# Mutating a minibinder against an Apilactobacillus cold-shock domain protein

The binder covered a face of β-strands with exposed phenylalanines, bordered by polar side chains and a lysine-bearing loop. This surface belonged to the target, a cold-shock domain (CSD)-containing protein from Apilactobacillus, and the binder was a helical design of 82 residues. Every structure and binding effect described here was predicted by computation, not measured.

Target sequence: MINGKIDNFNAEHDFGFLKDDDKNKVFFHASAVINKRSKDIAIGQKATYQVAEGKKGLQAVKITILE

Starting binder sequence: SEEEAFEGLAQELVELTRGKSAREIRRILRDAARDLRLSKREFRRVLRAFKRVSRSPEFPLAPRQRRKVERAFRRVIERLPQ

Modelled complex:
């Protein structure tokens, strides 16, 4: 599990980037957030997540917002 | 790599720009760059990923629409701050 924060978020289209403590960015879509709806996602929220690698590149998965 | 990090965003942008006018496309791209706090360099990487994704069988755009979006990317990149 990676610890990071919601670095930015486009609420109109439900995507953004997470940033971990080493400043690594990873793309996420709100559908990968398991405990909050898109309207409740905000910049600066702490989160835990995994990074999946596949033919679509790197994305955050199994995202839990800690607040 | 950094380009892999932007492929997810590129996929979303293919879908958002499908069938849109040049004005709507510029708004979508400008708002994405601003809201996601992307630099010129980063948005050039998004454009590169867009070119690959929009030509794939999974996320195709018609060639005419693809060229329209690519032109809009260049316009938006030119006007971004550093």
């Amino acid at each position: 599990m990676i610890n990071g924060k919601i670095d930015n978020f486009n609420a109109e289209h439900d995507f953004g980037f997470l940033k971990d403590d080493d400043k690594n960015k990873v793309f996420f879509h709100a559908s990968a957030v398991i405990n909050k709806r898109s309207k409740d996602i905000a910049i600066g929220q702490k989160a835990t997540y995994q990074v999946a690698e596949g033919k679509k590149g790197l994305q955050a998965v199994k995202i839990t917002i800690l607040e | 790599s950094e380009e892999e990090a932007f492929e997810g965003l590129a996929q979303e942008l293919v879908e958002l720009t499908r069938g849109k006018s040049a004005r709507e496309i510029r708004r979508i791209l400008r708002d994405a760059a601003r809201d996601l706090r992307l630099s010129k360099r980063e948005f050039r990487r998004v454009l590169r990923a867009f070119k690959r994704v929009s030509r794939s069988p999974e996320f195709p755009l018609a060639p005419r629409q693809r060229r329209k979006v690519e032109r809009a990317f260049r316009r938006v990149i030119e006007r971004l701050p550093q």

At the start, binder helix 1 lay across target Phe15, Phe17 and Phe27. Helix 2 met the stretch around target Asn8 and Asn10, and helix 3 reached target Lys25.

## Gln11→Phe

Gln11→Phe, in helix 1, was predicted to stabilize the complex. The glutamine had rested against target Lys56, while the ring reached both Lys55 and Lys56. The hydrocarbon stems of these lysines probably suited a broad nonpolar partner. This mutant became the running best.

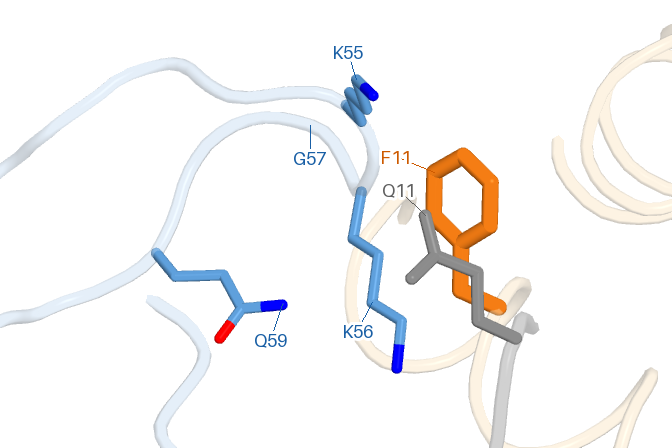
Gln11→Phe beside target Lys55, Lys56, Gly57 and Gln59, with the old side chain gray, the new one orange and target residues blue. Throughout, dashed lines are the polar contacts of just the one model drawn; only those that persist from model to model count as bonds in the text.

## Leu16→Tyr + Glu42→Gln

With Leu16→Tyr + Glu42→Gln, computed binding went down sharply. Leu16 in helix 1 had touched target His13 and Phe15, and Glu42 in helix 3 had formed a salt bridge with target Lys25. The mutant could not be placed reliably on the target, and neither mutation could be blamed alone. Both were dropped.

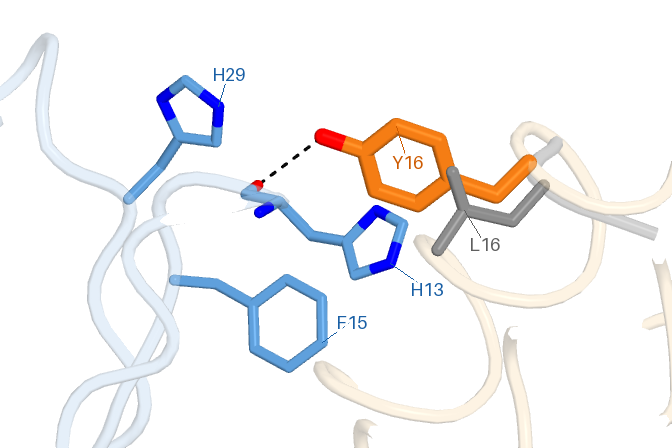
Leu16→Tyr near target His13, Phe15 and His29.

## Phe11→Asp

Phe11→Asp ranked far worse than the running best. The ring had leaned on target Lys55 and Lys56, and no dependable binding geometry emerged with aspartate. Opposite charge was apparently a poor substitute for nonpolar surface against these lysines, so Phe11 stayed.

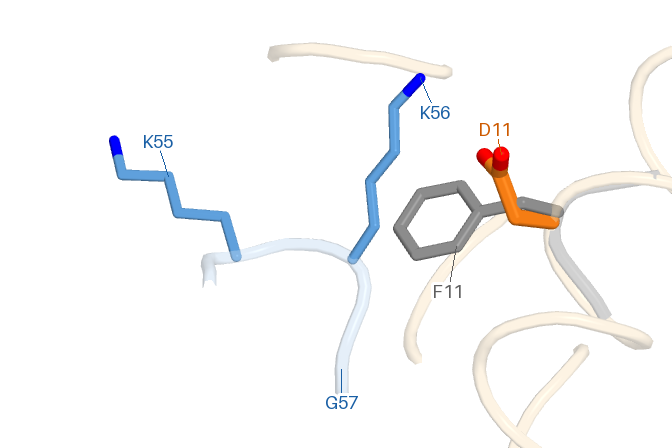
Phe11→Asp beside target Lys55, Lys56 and Gly57.

## Glu42→Arg

The helix 3 charge reversal Glu42→Arg was computed to be strongly favorable and entered the running best. Locally this was surprising, since a salt bridge with target Lys25 gave way to neighboring positive charges.

Elsewhere, however, binder Glu2 took up a salt bridge with that lysine, and binder Ala5 settled against target Phe17 and Val26. Binder Glu7 left target Gly57, and binder Arg37 lost its hydrogen bond and salt bridge to target Asp7. The gain may have come from closer seating of the start of helix 1, more than from any contact of the arginine.

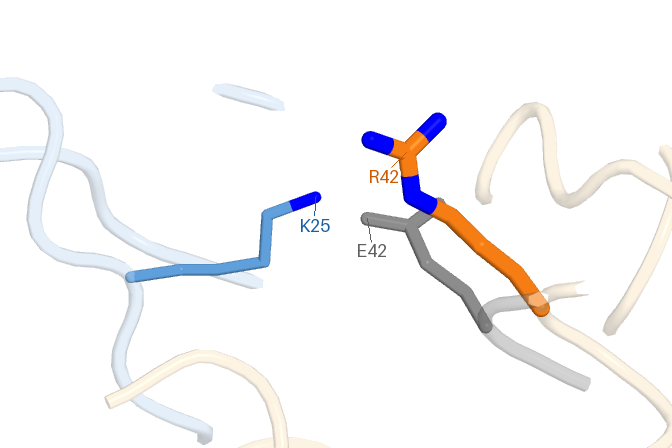
Glu42→Arg next to target Lys25.

## Ala5→Glu

Ala5→Glu, in helix 1, was predicted to destabilize the complex greatly and was discarded. Alanine had fitted against target Phe17, Lys25 and Val26, whereas glutamate only grazed Phe17 and Lys25. The salt bridge from binder Glu2 to target Lys25 also disappeared, and binder Glu4 approached the like-charged target Glu53. A carboxylate seemed ill suited to this largely nonpolar spot.

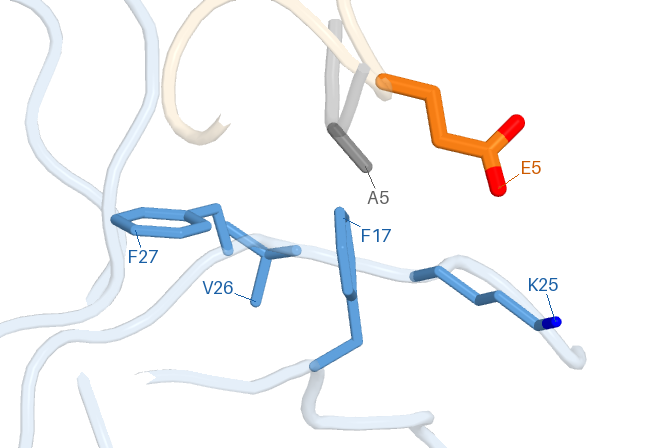
Ala5→Glu among target Phe17, Lys25, Val26 and Phe27.

## Arg26→Tyr + Arg48→Glu

Computed binding went up with Arg26→Tyr + Arg48→Glu, and both mutations were carried forward. Neither position, in helices 2 and 3 respectively, made lasting contact with the target before or after. The contacts therefore did not explain the gain, and the share of each mutation remained unknown.

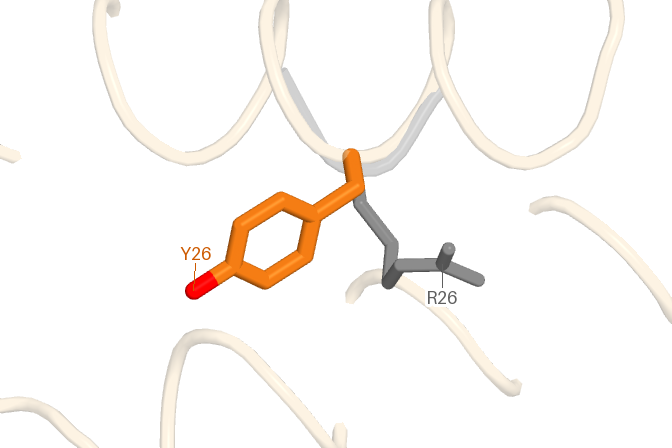
Arg26→Tyr, with no target residue near enough to be drawn.

## Asp35→Asn

The helix 2 mutant Asp35→Asn ranked worse and was set aside. Both side chains touched target Asn10 and hydrogen-bonded to it, and binder Leu36 even gained a backbone hydrogen bond to target Asn8. The negative charge may have mattered, although the contacts did not show how.

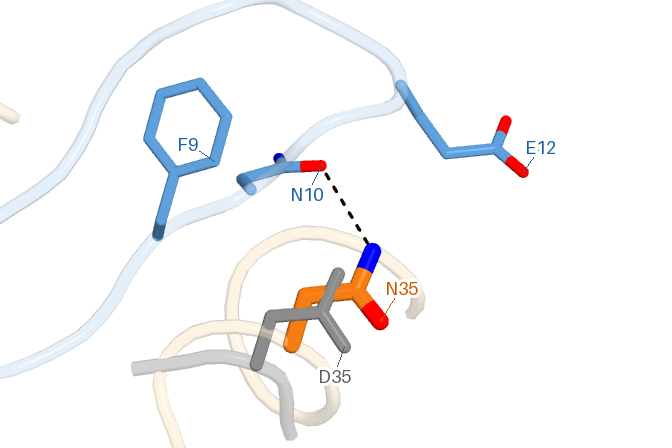
Asp35→Asn near target Phe9, Asn10 and Glu12.

## Leu9→Phe + Phe59→Trp

Leu9→Phe + Phe59→Trp was computed to be highly unfavorable and was not kept. Leu9 in helix 1 had nestled among target Phe15, Phe17 and Phe27, while Phe59 in a binder loop had met target Lys55 and Lys56. The mutant gave no trustworthy bound arrangement. Crowding by either larger side chain was plausible, but their effects could not be separated.

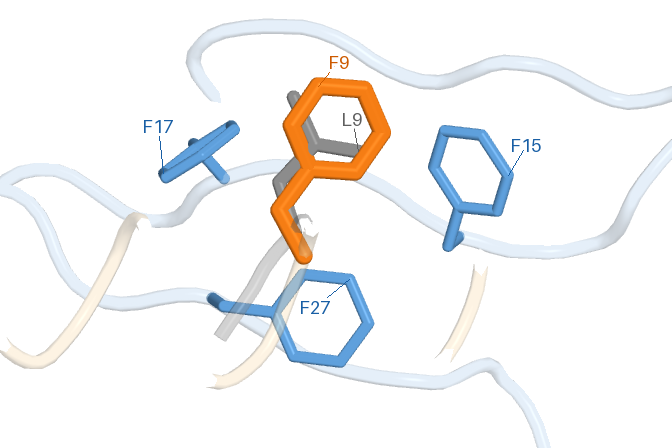
Leu9→Phe among target Phe15, Phe17 and Phe27.

## Ile28→Val

Ile28→Val, in helix 2, lowered computed binding, so isoleucine remained. Both residues merely brushed target His13, leaving no clear explanation at the interface. Valine's smaller size or weaker helix preference may have affected the binder's own fold.

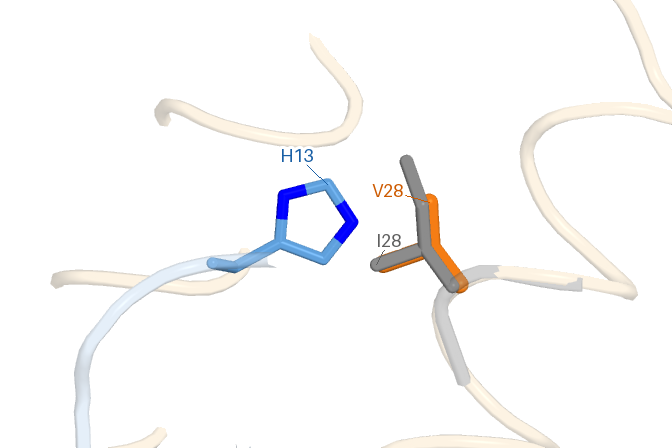
Ile28→Val near target His13.

## Gly8→Val

A large destabilization of the complex was predicted for Gly8→Val in helix 1. Glycine had only skimmed target Phe27, Lys56 and Leu58, whereas valine pressed against Phe27, Lys56, Gly57 and Gln59. New contacts appeared elsewhere too, but binder Ala32 lost touch with target Phe15. The branched side chain perhaps acted as a wedge where the helix ran close to the target. Gly8 was retained.

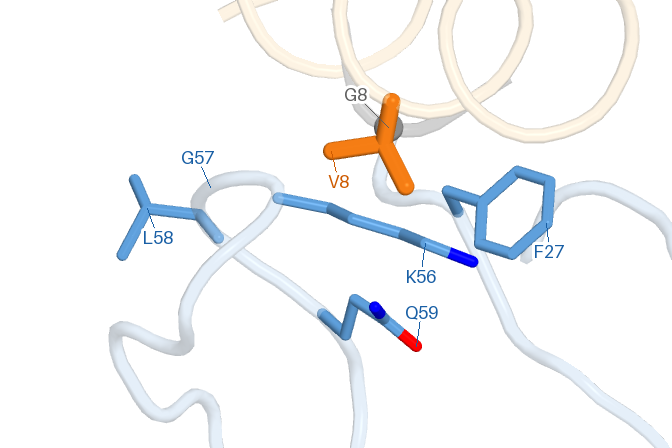
Gly8→Val beside target Phe27, Lys56, Gly57, Leu58 and Gln59.

## Phe11→Gln

The reversion Phe11→Gln ranked far worse. Glutamine still lay against target Lys56 and added a hydrogen bond to its backbone, yet this evidently did not compensate for losing the ring. Together with the aspartate result, it suggested a preference for nonpolar bulk here. The running best kept Phe11.

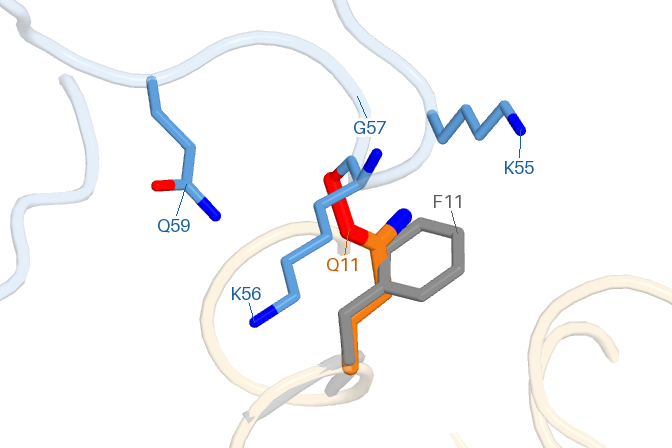
Phe11→Gln alongside target Lys55, Lys56, Gly57 and Gln59.

## Ala5→Thr

Computed binding fell steeply with Ala5→Thr, which was rejected. Threonine preserved alanine's contacts with target Phe17 and Val26 and hydrogen-bonded to the backbone of target Phe27, but no longer rested on Lys25. Binder Glu4 again neared target Glu53. A polar, β-branched residue probably fitted this helical position poorly.

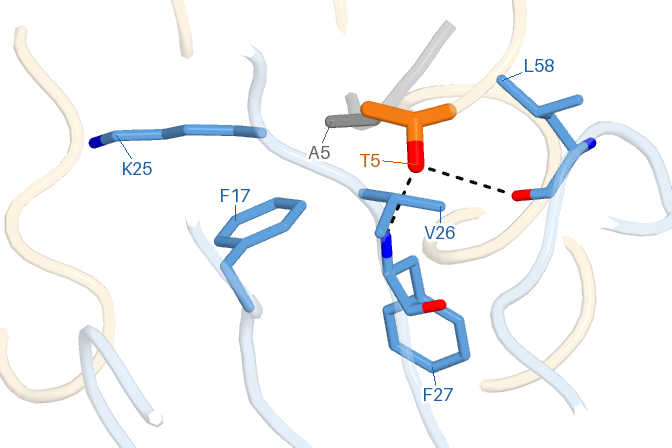
Ala5→Thr near target Phe17, Lys25, Val26, Phe27 and Leu58.

## Glu4→Leu

Glu4→Leu, early in helix 1, left computed binding essentially unchanged. Either side chain lay against target Leu58, suggesting that glutamate already supplied enough nonpolar surface. The running best was not altered.

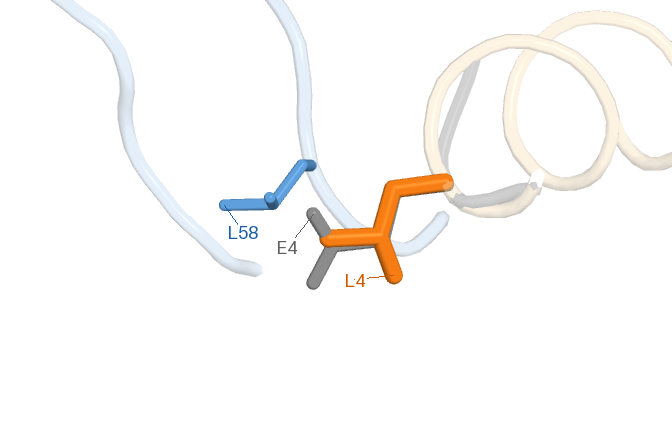
Glu4→Leu next to target Leu58.

## Ala5→Pro

Ala5→Pro was computed to be unfavorable and was dropped. Alanine's fit against target Phe17, Lys25 and Val26 dwindled to a faint touch on Phe17. Proline's constrained backbone may have changed how the start of the helix met the strands.

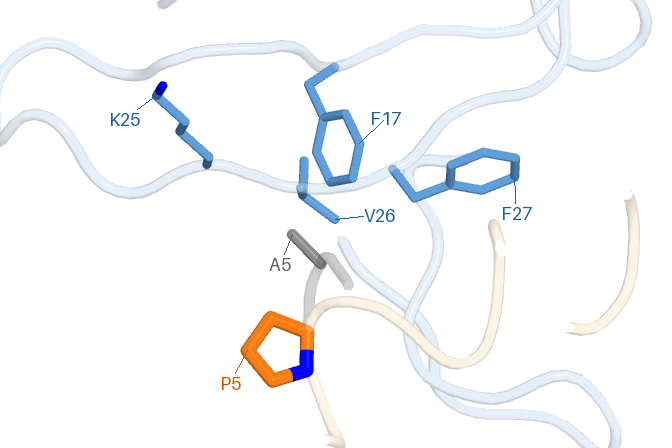
Ala5→Pro beside target Phe17, Lys25, Val26 and Phe27.

## Ala5→Leu

The Ala5→Leu mutant ranked about level with the running best and did not replace it. Leucine held on to target Phe17 and Lys25 but not Val26. Among other shifts, binder Phe11 reached target Lys55 and binder Leu36 left target Phe9. Size alone thus seemed not to govern position 5: the two residues that fared best were both nonpolar and helix-favoring.

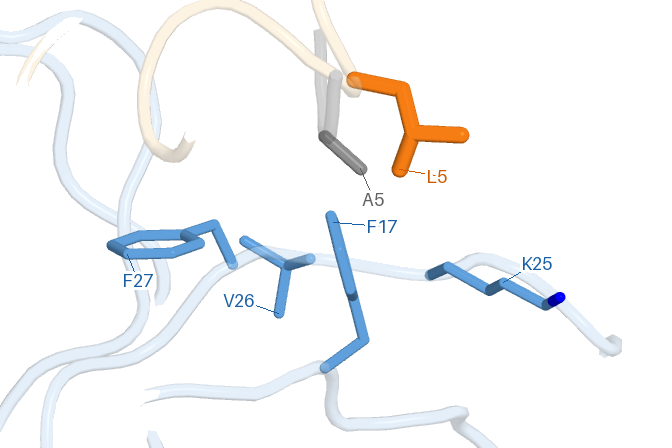
Ala5→Leu among target Phe17, Lys25, Val26 and Phe27.

## Leu9→Gln

Leu9→Gln was predicted to destabilize the complex severely and was not adopted. Leucine had spanned target Phe15, Phe17 and Phe27, and with glutamine the binder's position became uncertain. Burying an amide among those rings would likely cost hydrogen bonds to water without replacing them.

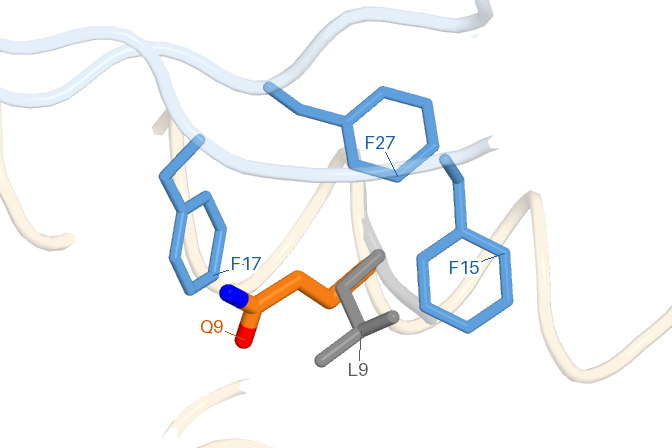
Leu9→Gln, overlaid on the earlier design's pose, with target Phe15, Phe17 and Phe27.

## The resulting design and the target's preferences

The best design carried Gln11→Phe + Arg26→Tyr + Glu42→Arg + Arg48→Glu. It ranked far better than the start, and its interface was predicted with confidence.

Final binder sequence: SEEEAFEGLAFELVELTRGKSAREIYRILRDAARDLRLSKRRFRRVLEAFKRVSRSPEFPLAPRQRRKVERAFRRVIERLPQ

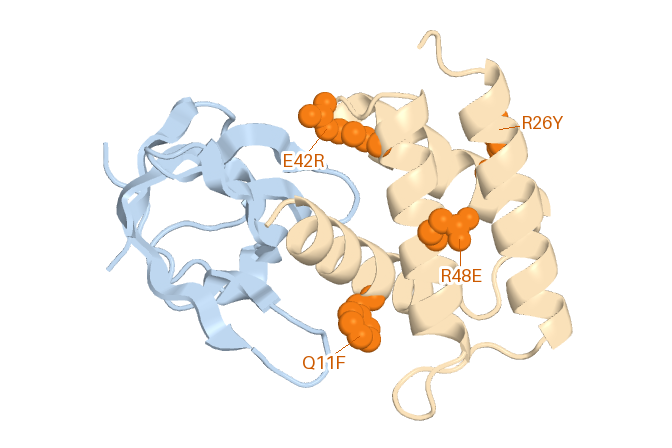
The whole final complex, with the target pale blue, the binder pale orange and side chains that differ from the start as orange spheres.

The predictions favored a close, mostly nonpolar cover over target Phe15, Phe17 and Phe27. Binder Leu9 sat at its center, surrounded by Ala5, Phe6, Glu12, Leu16, Ala32 and Leu36. At the edges, binder Phe11 and Phe59 met the target's lysine loop, and binder Asp35 hydrogen-bonded to target Asn10.

Within the binder, they favored alanine or leucine at position 5, glycine at 8, leucine at 9, an aromatic ring at 11, isoleucine over valine at 28 and aspartate over asparagine at 35. Arginine at 42 and the Tyr26 and Glu48 pair seemed to help indirectly, while position 4 accepted glutamate or leucine. They disfavored polar or charged replacements at 5, 9 and 11, proline at 5 and branched bulk at 8, even when the mutation added a hydrogen bond or extra contact.